# Nanobody swaps against a Bacteroidota anti-sigma factor antagonist

A loop tyrosine lies near helices bearing isoleucines, serines and charged side chains at the site studied here, on an anti-sigma factor antagonist from Bacteroidota. All structures and binding effects came from computation rather than experiment.

Target sequence: MNITESKAGEINIVSIEGRLDTTNYGELEHHLSSLTDNDEVQILLDLSQLEYISSSGLRILLMFLKKIKAAEGRFMLCSMSNDIKEIFEISGFINIFEIFDDQEAALK

Starting nanobody: DVQLQASGGGSVQAGGSLRLSCVASQNIFGYYITGWYRQVPGSQRERVALIWDDLTYYAGSVEGRFTISRDNAKNSIYLQMNNLKPEDSAVYYCRAKNRVDYWGQGTQVTVSS

Predicted structure:
Amino acid sequence: MNITESKAGEINIVSIEGRLDTTNYGELEHHLSSLTDNDEVQILLDLSQLEYISSSGLRILLMFLKKIKAAEGRFMLCSMSNDIKEIFEISGFINIFEIFDDQEAALK
Amino acid sequence: DVQLQASGGGSVQAGGSLRLSCVASQNIFGYYITGWYRQVPGSQRERVALIWDDLTYYAGSVEGRFTISRDNAKNSIYLQMNNLKPEDSAVYYCRAKNRVDYWGQGTQVTVSS
């Protein structure tokens, strides 16, 4: 799993490549905690290169959604493949996140 | 390369039961989104029951009647189908998906009223 960051105005764009699973979700948790601990709570998670997400990966995203909302921030997701959408649908998460087709749509 | 073999279909009267099996040529069911889809001719495949990590999903039309299970020691998943209805008639496909989409060949289930 590879994680990269960029910034668009006040929004931190975090891009994930590969598999987010039980073996590596702590990497993402550390990255997002670093942002939120520094009051960087405007976050766009780009999922265009994400191939798989486990239940533990989803629980980390939910934890940060709650943490960021409590800090009056914004946690957005974009660019899901059909396979990732299926995971979000079967887990019941599709309707609780702000999900956009791509970065352009999210950054409007 | 992974091969999936589905079996256990057949003909049954409404109210009856069937148990489908899907055997993988490699130990893949513990790491993949896996489960069962079904297809009636002229329609798209629909999700029936999935097992993913420690979670399960059931389509609303089968919830409470169907049970998915996984036996990693046998490289197998199962679908226990109880209280079958004519609308459950379809070809049932097992699937394992990660980077590559693996499908079984299907097994026919026919439920007569």
């Amino acid at each position: 799993m590879n994680i990269t960051e960029s910034k668009a105005g006040e929004i931190n764009i975090v891009s994930i490549e590969g598999r987010l699973d039980t073996t590596n979700y702590g990497e993402l948790e550390h990255h997002l905690s670093s942002l939120t601990d520094n009051d960087e709570v405007q976050i766009l998670l780009d999922l265009s290169q994400l191939e798989y997400i486990s239940s533990s990966g989803l629980r980390i995203l939910l934890m940060f959604l709650k943490k960021i909302k409590a800090a009056e921030g914004r946690f957005m997701l974009c660019s899901m493949s059909n396979d990732i959408k299926e995971i979000f649908e079967i887990s019941g998460f599709i309707n609780i996140f702000e999900i956009f087709d791509d970065q352009e749509a999210a950054l409007k | 390369d992974v091969q999936l073999q589905a079996s256990g279909g057949g003909s049954v009267q409404a109210g009856g039961s069937l148990r489908l099996s899907c055997v993988a040529s490699q130990n893949i069911f513990g790491y993949y989104i896996t489960g069962w889809y079904r297809q009636v001719p002229g329609s798209q495949r629909e999700r029936v029951a999935l097992i993913w990590d420690d979670l399960t999903y059931y389509a609303g039309s089968v919830e409470g009647r169907f049970t998915i299970s996984r036996d990693n020691a046998k490289n197998s998943i199962y679908l226990q189908m109880n209280n079958l209805k004519p609308e459950d008639s379809a070809v049932y496909y097992c699937r394992a998906k990660n980077r590559v989409d693996y499908w079984g060949q299907g097994t026919q289930v026919t439920v007569s009223s």

Numbering runs sequentially along each chain, not by an antibody scheme, and residues belong to the nanobody unless marked as the target's. Each step was made on the running best and compared with it. The starting design had no reliable pose.

## CDR2 and the base of CDR3

L50K/L55H scored below the starting design. Two CDR2 leucines became polar, but neither design docked convincingly, so contacts could not explain the result.

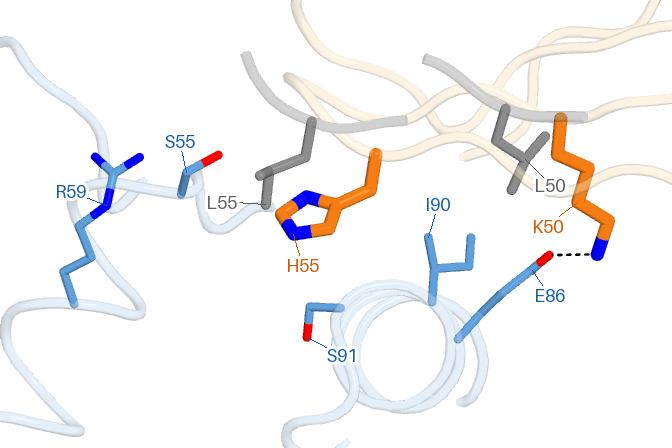
L50K/L55H near target S55, R59 and I90, with old side chains gray, new ones orange and target residues blue. The close-ups each come from a single predicted structure, whose polar contacts are dashed; the text counts only contacts that most of the models share.

L50R/D54S was also a predicted loss. It made CDR2 more positive and left the pose unresolved.

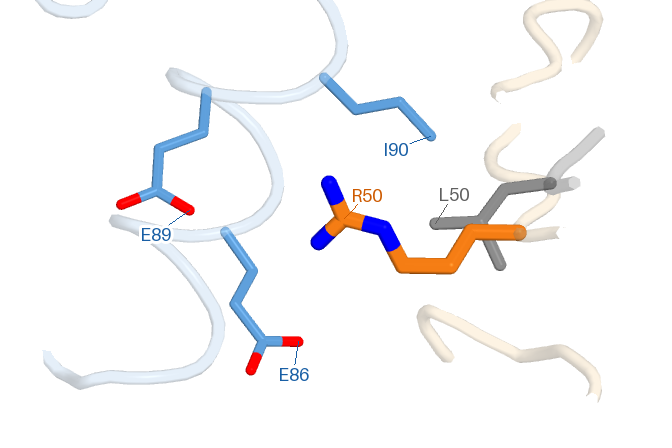
L50R near target E86, E89 and I90.

L50S alone was predicted to be damaging. No pose emerged, but the result suggested that leucine's bulk or hydrophobicity was useful here.

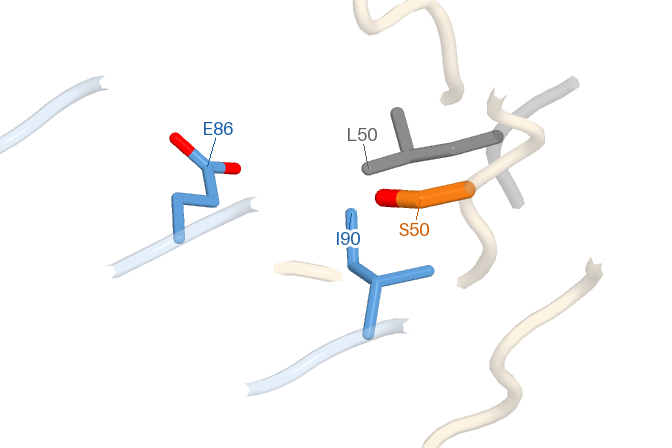
L50S near target E86 and I90.

L55T/R95Y scored below the start. It shortened a CDR2 side chain and removed a CDR3 charge, again without yielding interpretable contacts.

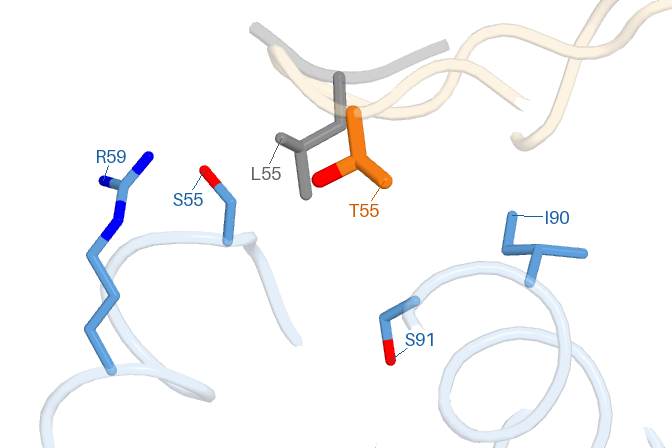
L55T near target S55, R59 and I90.

## CDR3 and the acidic helix

K97R/R99G was predicted to be advantageous and became the running best. A defined pose appeared, in which R97 lay against target D83 and formed a salt bridge with it, while the G99 backbone hydrogen-bonded to the same aspartate. Arginine's broad charged tip suits a carboxylate, and glycine may have let the loop approach, but the two effects were not separated.

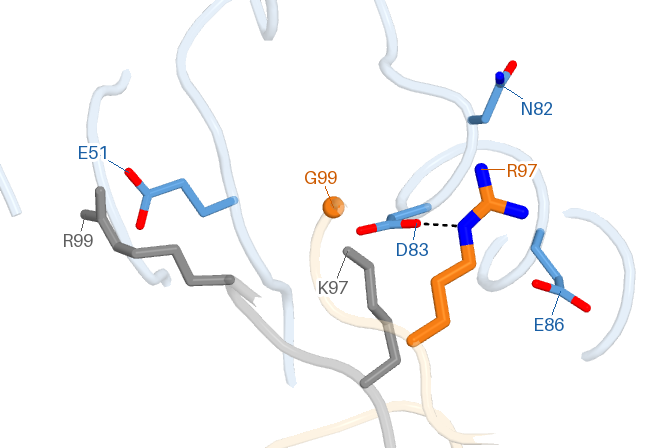
K97R/R99G near target N82, D83 and E86.

## CDR1 and CDR2 around the target's isoleucines

I33F/Y57W scored about level with the running best and was not kept. In CDR1, I33 had touched target D83 and I87, whereas F33 reached target Y52, E86, I87 and I90. In CDR2, W57 covered target I90 as tyrosine had. D53 gained contact with target S55 and D54 a salt bridge with target R59. Perhaps offsetting this, framework R47 left target I90 and G99 lost its hydrogen bond.

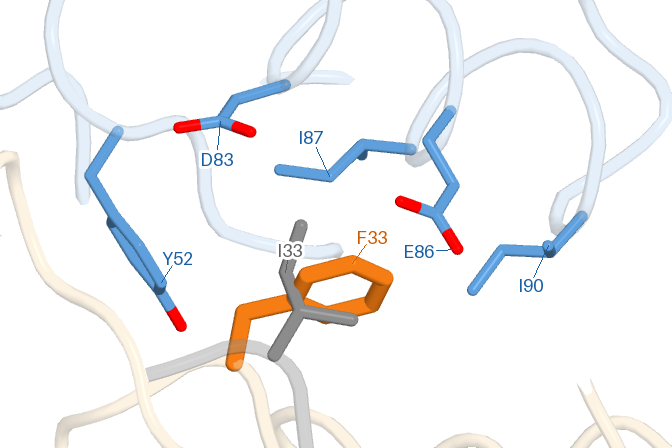
I33F near target Y52, E86, I87 and I90.

L55I was predicted to be tolerated, with no gain to carry forward. Leucine had rested against target S55, while isoleucine only grazed target S55 and I90. W52 picked up contacts with target I53 and S54, including a hydrogen bond to the former's backbone, but left target S91. R47 left target I90.

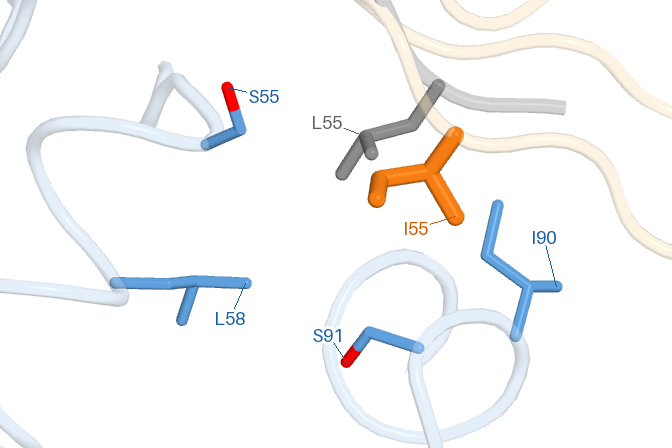
L55I near target S55, L58 and I90.

Y57D produced a predicted loss. Tyrosine had covered target I90, and with aspartate the pose became uncertain. A short, charged group was probably a poor partner for that hydrocarbon surface, since another aromatic had preserved the contact.

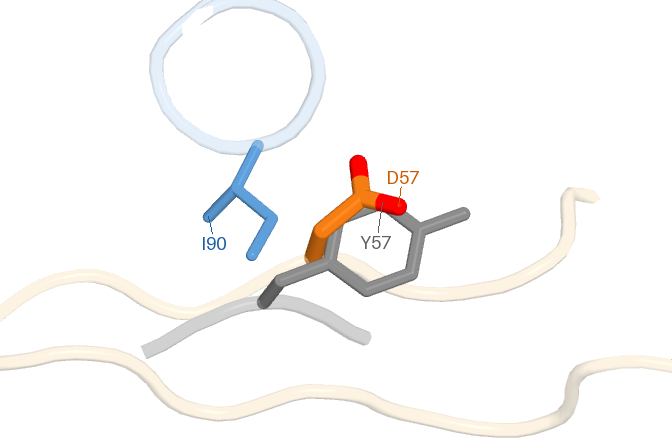
Y57D near target I90.

Y31L/I33A scored below the running best. Y31 had only brushed target R19 and Y52, while I33 sat against target D83 and I87. The variant had no dependable pose, plausibly because alanine left a gap, although the swap at 31 may have contributed.

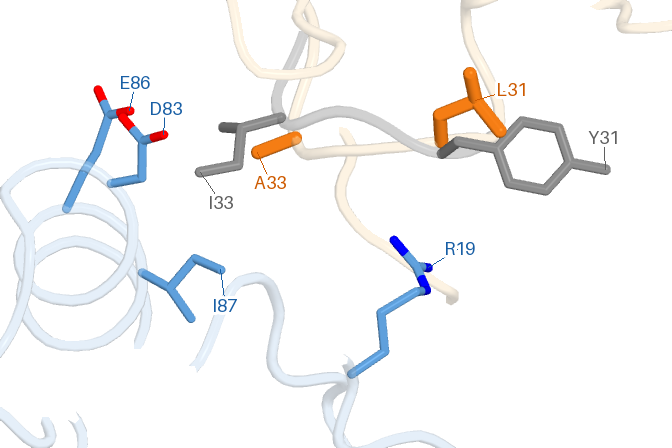
Y31L/I33A near target R19, D83 and I87.

Y31D/L50Y was predicted to be damaging. It placed a charge at the lightly engaged position 31 and a bulky ring where L50 had met target I90. Either could have unsettled the pose, which was no longer well defined.

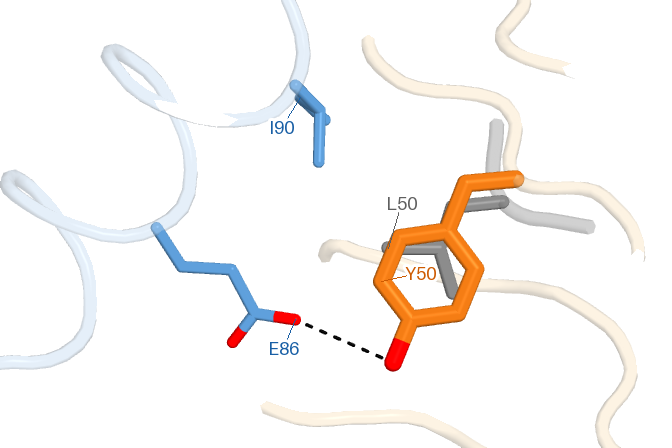
L50Y near target E86 and I90.

For L50H/R97Y, the predicted loss was large. The pair replaced both the leucine against target I90 and the arginine bridging to target D83, and no credible pose remained. Tyrosine cannot supply that charge, but its share of the loss was unknown.

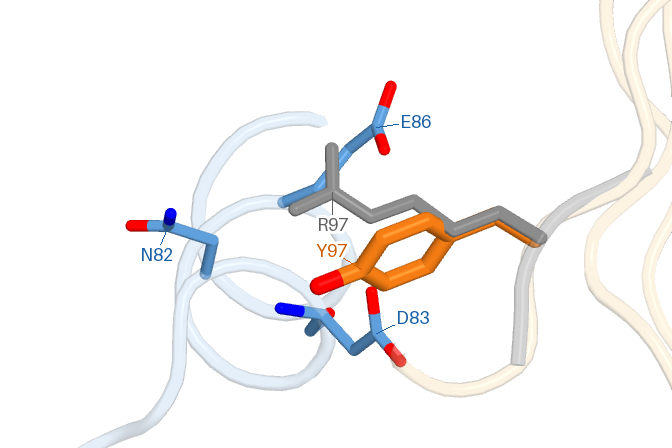
R97Y near target D83 and E86, with the variant laid onto the earlier design's pose.

## CDR2 and CDR1 along the target loop

W52H scored far above the running best and replaced it. Tryptophan had contacted target Y52, I87, I90 and S91. Histidine kept the first three and added a hydrogen bond to the backbone of target I53. Meanwhile I33 reached target E86, L55 reached target S91, and R47 left target I90. Because W52 had made a similar bond in the L55I variant without benefit, the smaller ring's fit probably mattered as well.

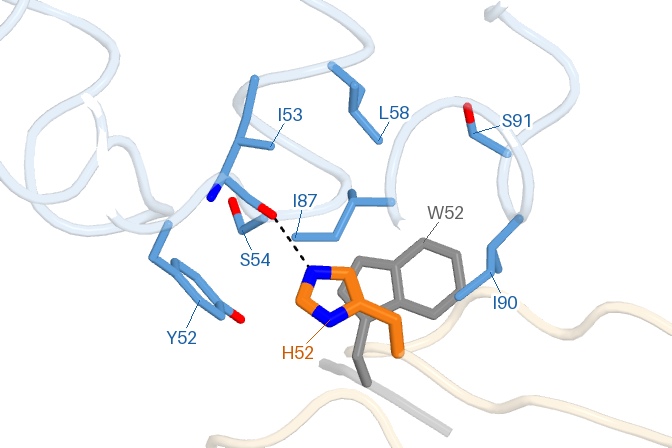
W52H near target Y52, I53, I87 and I90.

I33Y/D53M was predicted to be severely damaging. I33 had lain against target D83, E86 and I87, and D53 had hydrogen-bonded to both the backbone and side chain of target S55. The variant could not be placed reliably. Methionine is ill suited to such bonds, and tyrosine may have buried its hydroxyl, but neither was tested alone.

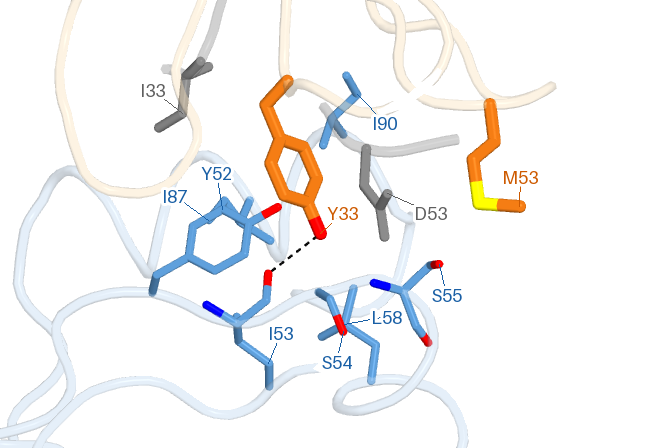
I33Y/D53M near target S55, I87 and I90.

Y31V/D54N left the prediction essentially unchanged and was set aside. V31 skimmed target Y52 as tyrosine had, and N54 preserved the hydrogen bond to target S55. That bond apparently did not need a charge.

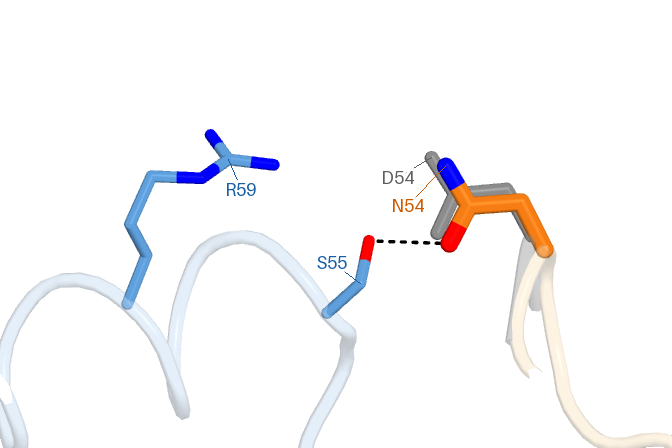
D54N near target S55 and R59.

T34S/L55F gave a predicted gain and became the running best. Neither residue at CDR1 position 34 touched the target steadily. L55 had met target S55 and S91, and F55 extended this to target L58, R59 and F93, a largely hydrophobic patch suited to an aromatic ring. This made L55F the likelier contributor, though it was not isolated.

Elsewhere, the Y31 backbone hydrogen-bonded to target R19, and Y32 settled against target D83 and bonded to its backbone. I33 and R97 lost their packing with that aspartate and G99 its hydrogen bond, but the R97 salt bridge remained.

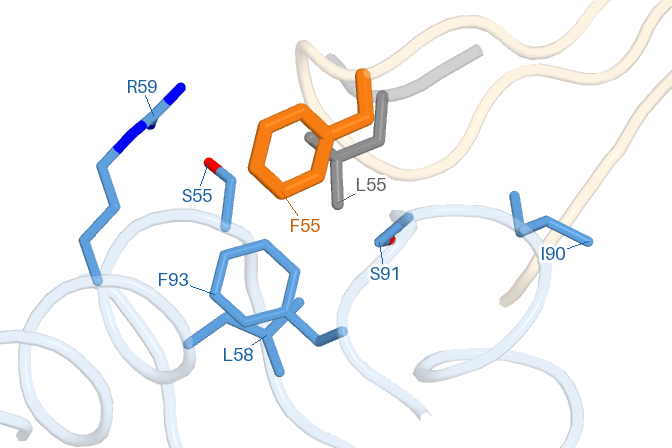
L55F near target L58, R59, S91 and F93.

H52S/F55Y scored far below the running best. By then H52 contacted target Y52, S54, I87 and I90 and hydrogen-bonded to target S91 and the I53 backbone. Serine removed that ring, tyrosine added a hydroxyl to the one beside target L58 and F93, and the pose became unreliable. Either swap could have been responsible.

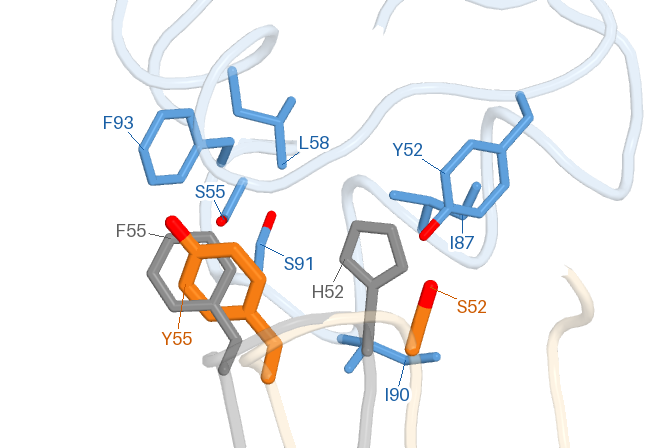
H52S/F55Y near target Y52, L58, I90 and F93.

## The CDR3 edge

N98L was a predicted loss. Asparagine had made no steady contact, and leucine only skimmed target E51 and D83, acidic neighbors that offer little to a hydrophobic group. I33 and G99 regained their contacts with target D83, but Y32 lost its own, and Y31 lost its bond to target R19. The CDR1 arrangement given up may have been the more valuable one.

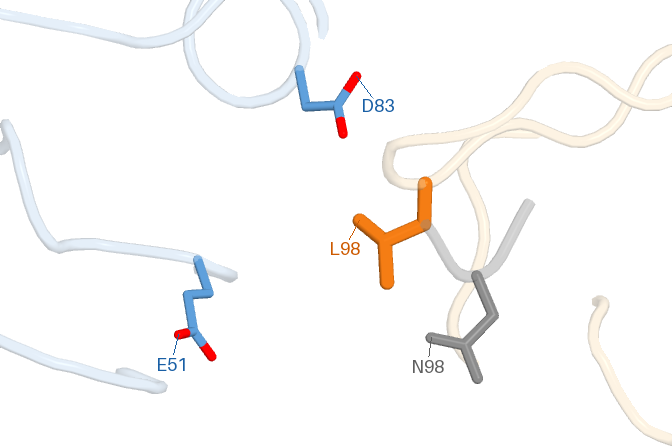
N98L near target E51 and D83.

## What the predictions favor at this site

The best design overall carried T34S/W52H/L55F/K97R/R99G. It scored far above the start, with moderate confidence in its modelled interface.

Final nanobody: DVQLQASGGGSVQAGGSLRLSCVASQNIFGYYISGWYRQVPGSQRERVALIHDDFTYYAGSVEGRFTISRDNAKNSIYLQMNNLKPEDSAVYYCRARNGVDYWGQGTQVTVSS

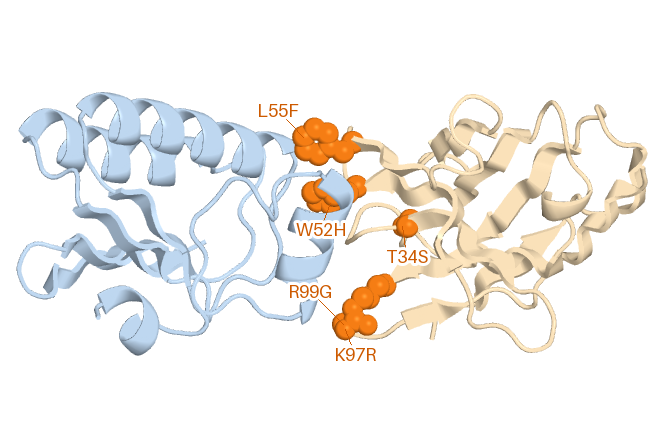
The whole final complex, with the target pale blue, the nanobody pale orange and side chains that differ from the start as orange spheres.

The predictions favored hydrophobic cover for target I90, supplied by I33, L50 and an aromatic at 57. Beside it, they favored a compact hydrogen-bonding ring, H52, facing target I53 and S91, and a nonpolar ring, F55, reaching target L58 and F93.

Polar partners surrounded this center in the model. R97 formed a salt bridge with target D83, R95 with target E86, and R47 with target E86 and E89. Y32 hydrogen-bonded to target D83 and E86, and D53 and D54 to target S55, with D54 also bridging to target R59. The side chain at 31 and the charge at 54 appeared less demanding.

The predictions argued most directly against serine at 50, aspartate at 57 and leucine at 98. Paired swaps gave less specific reasons to avoid other replacements of L50, alanine or tyrosine at 33, a hydroxyl at 55, and the loss of H52, D53 or R97.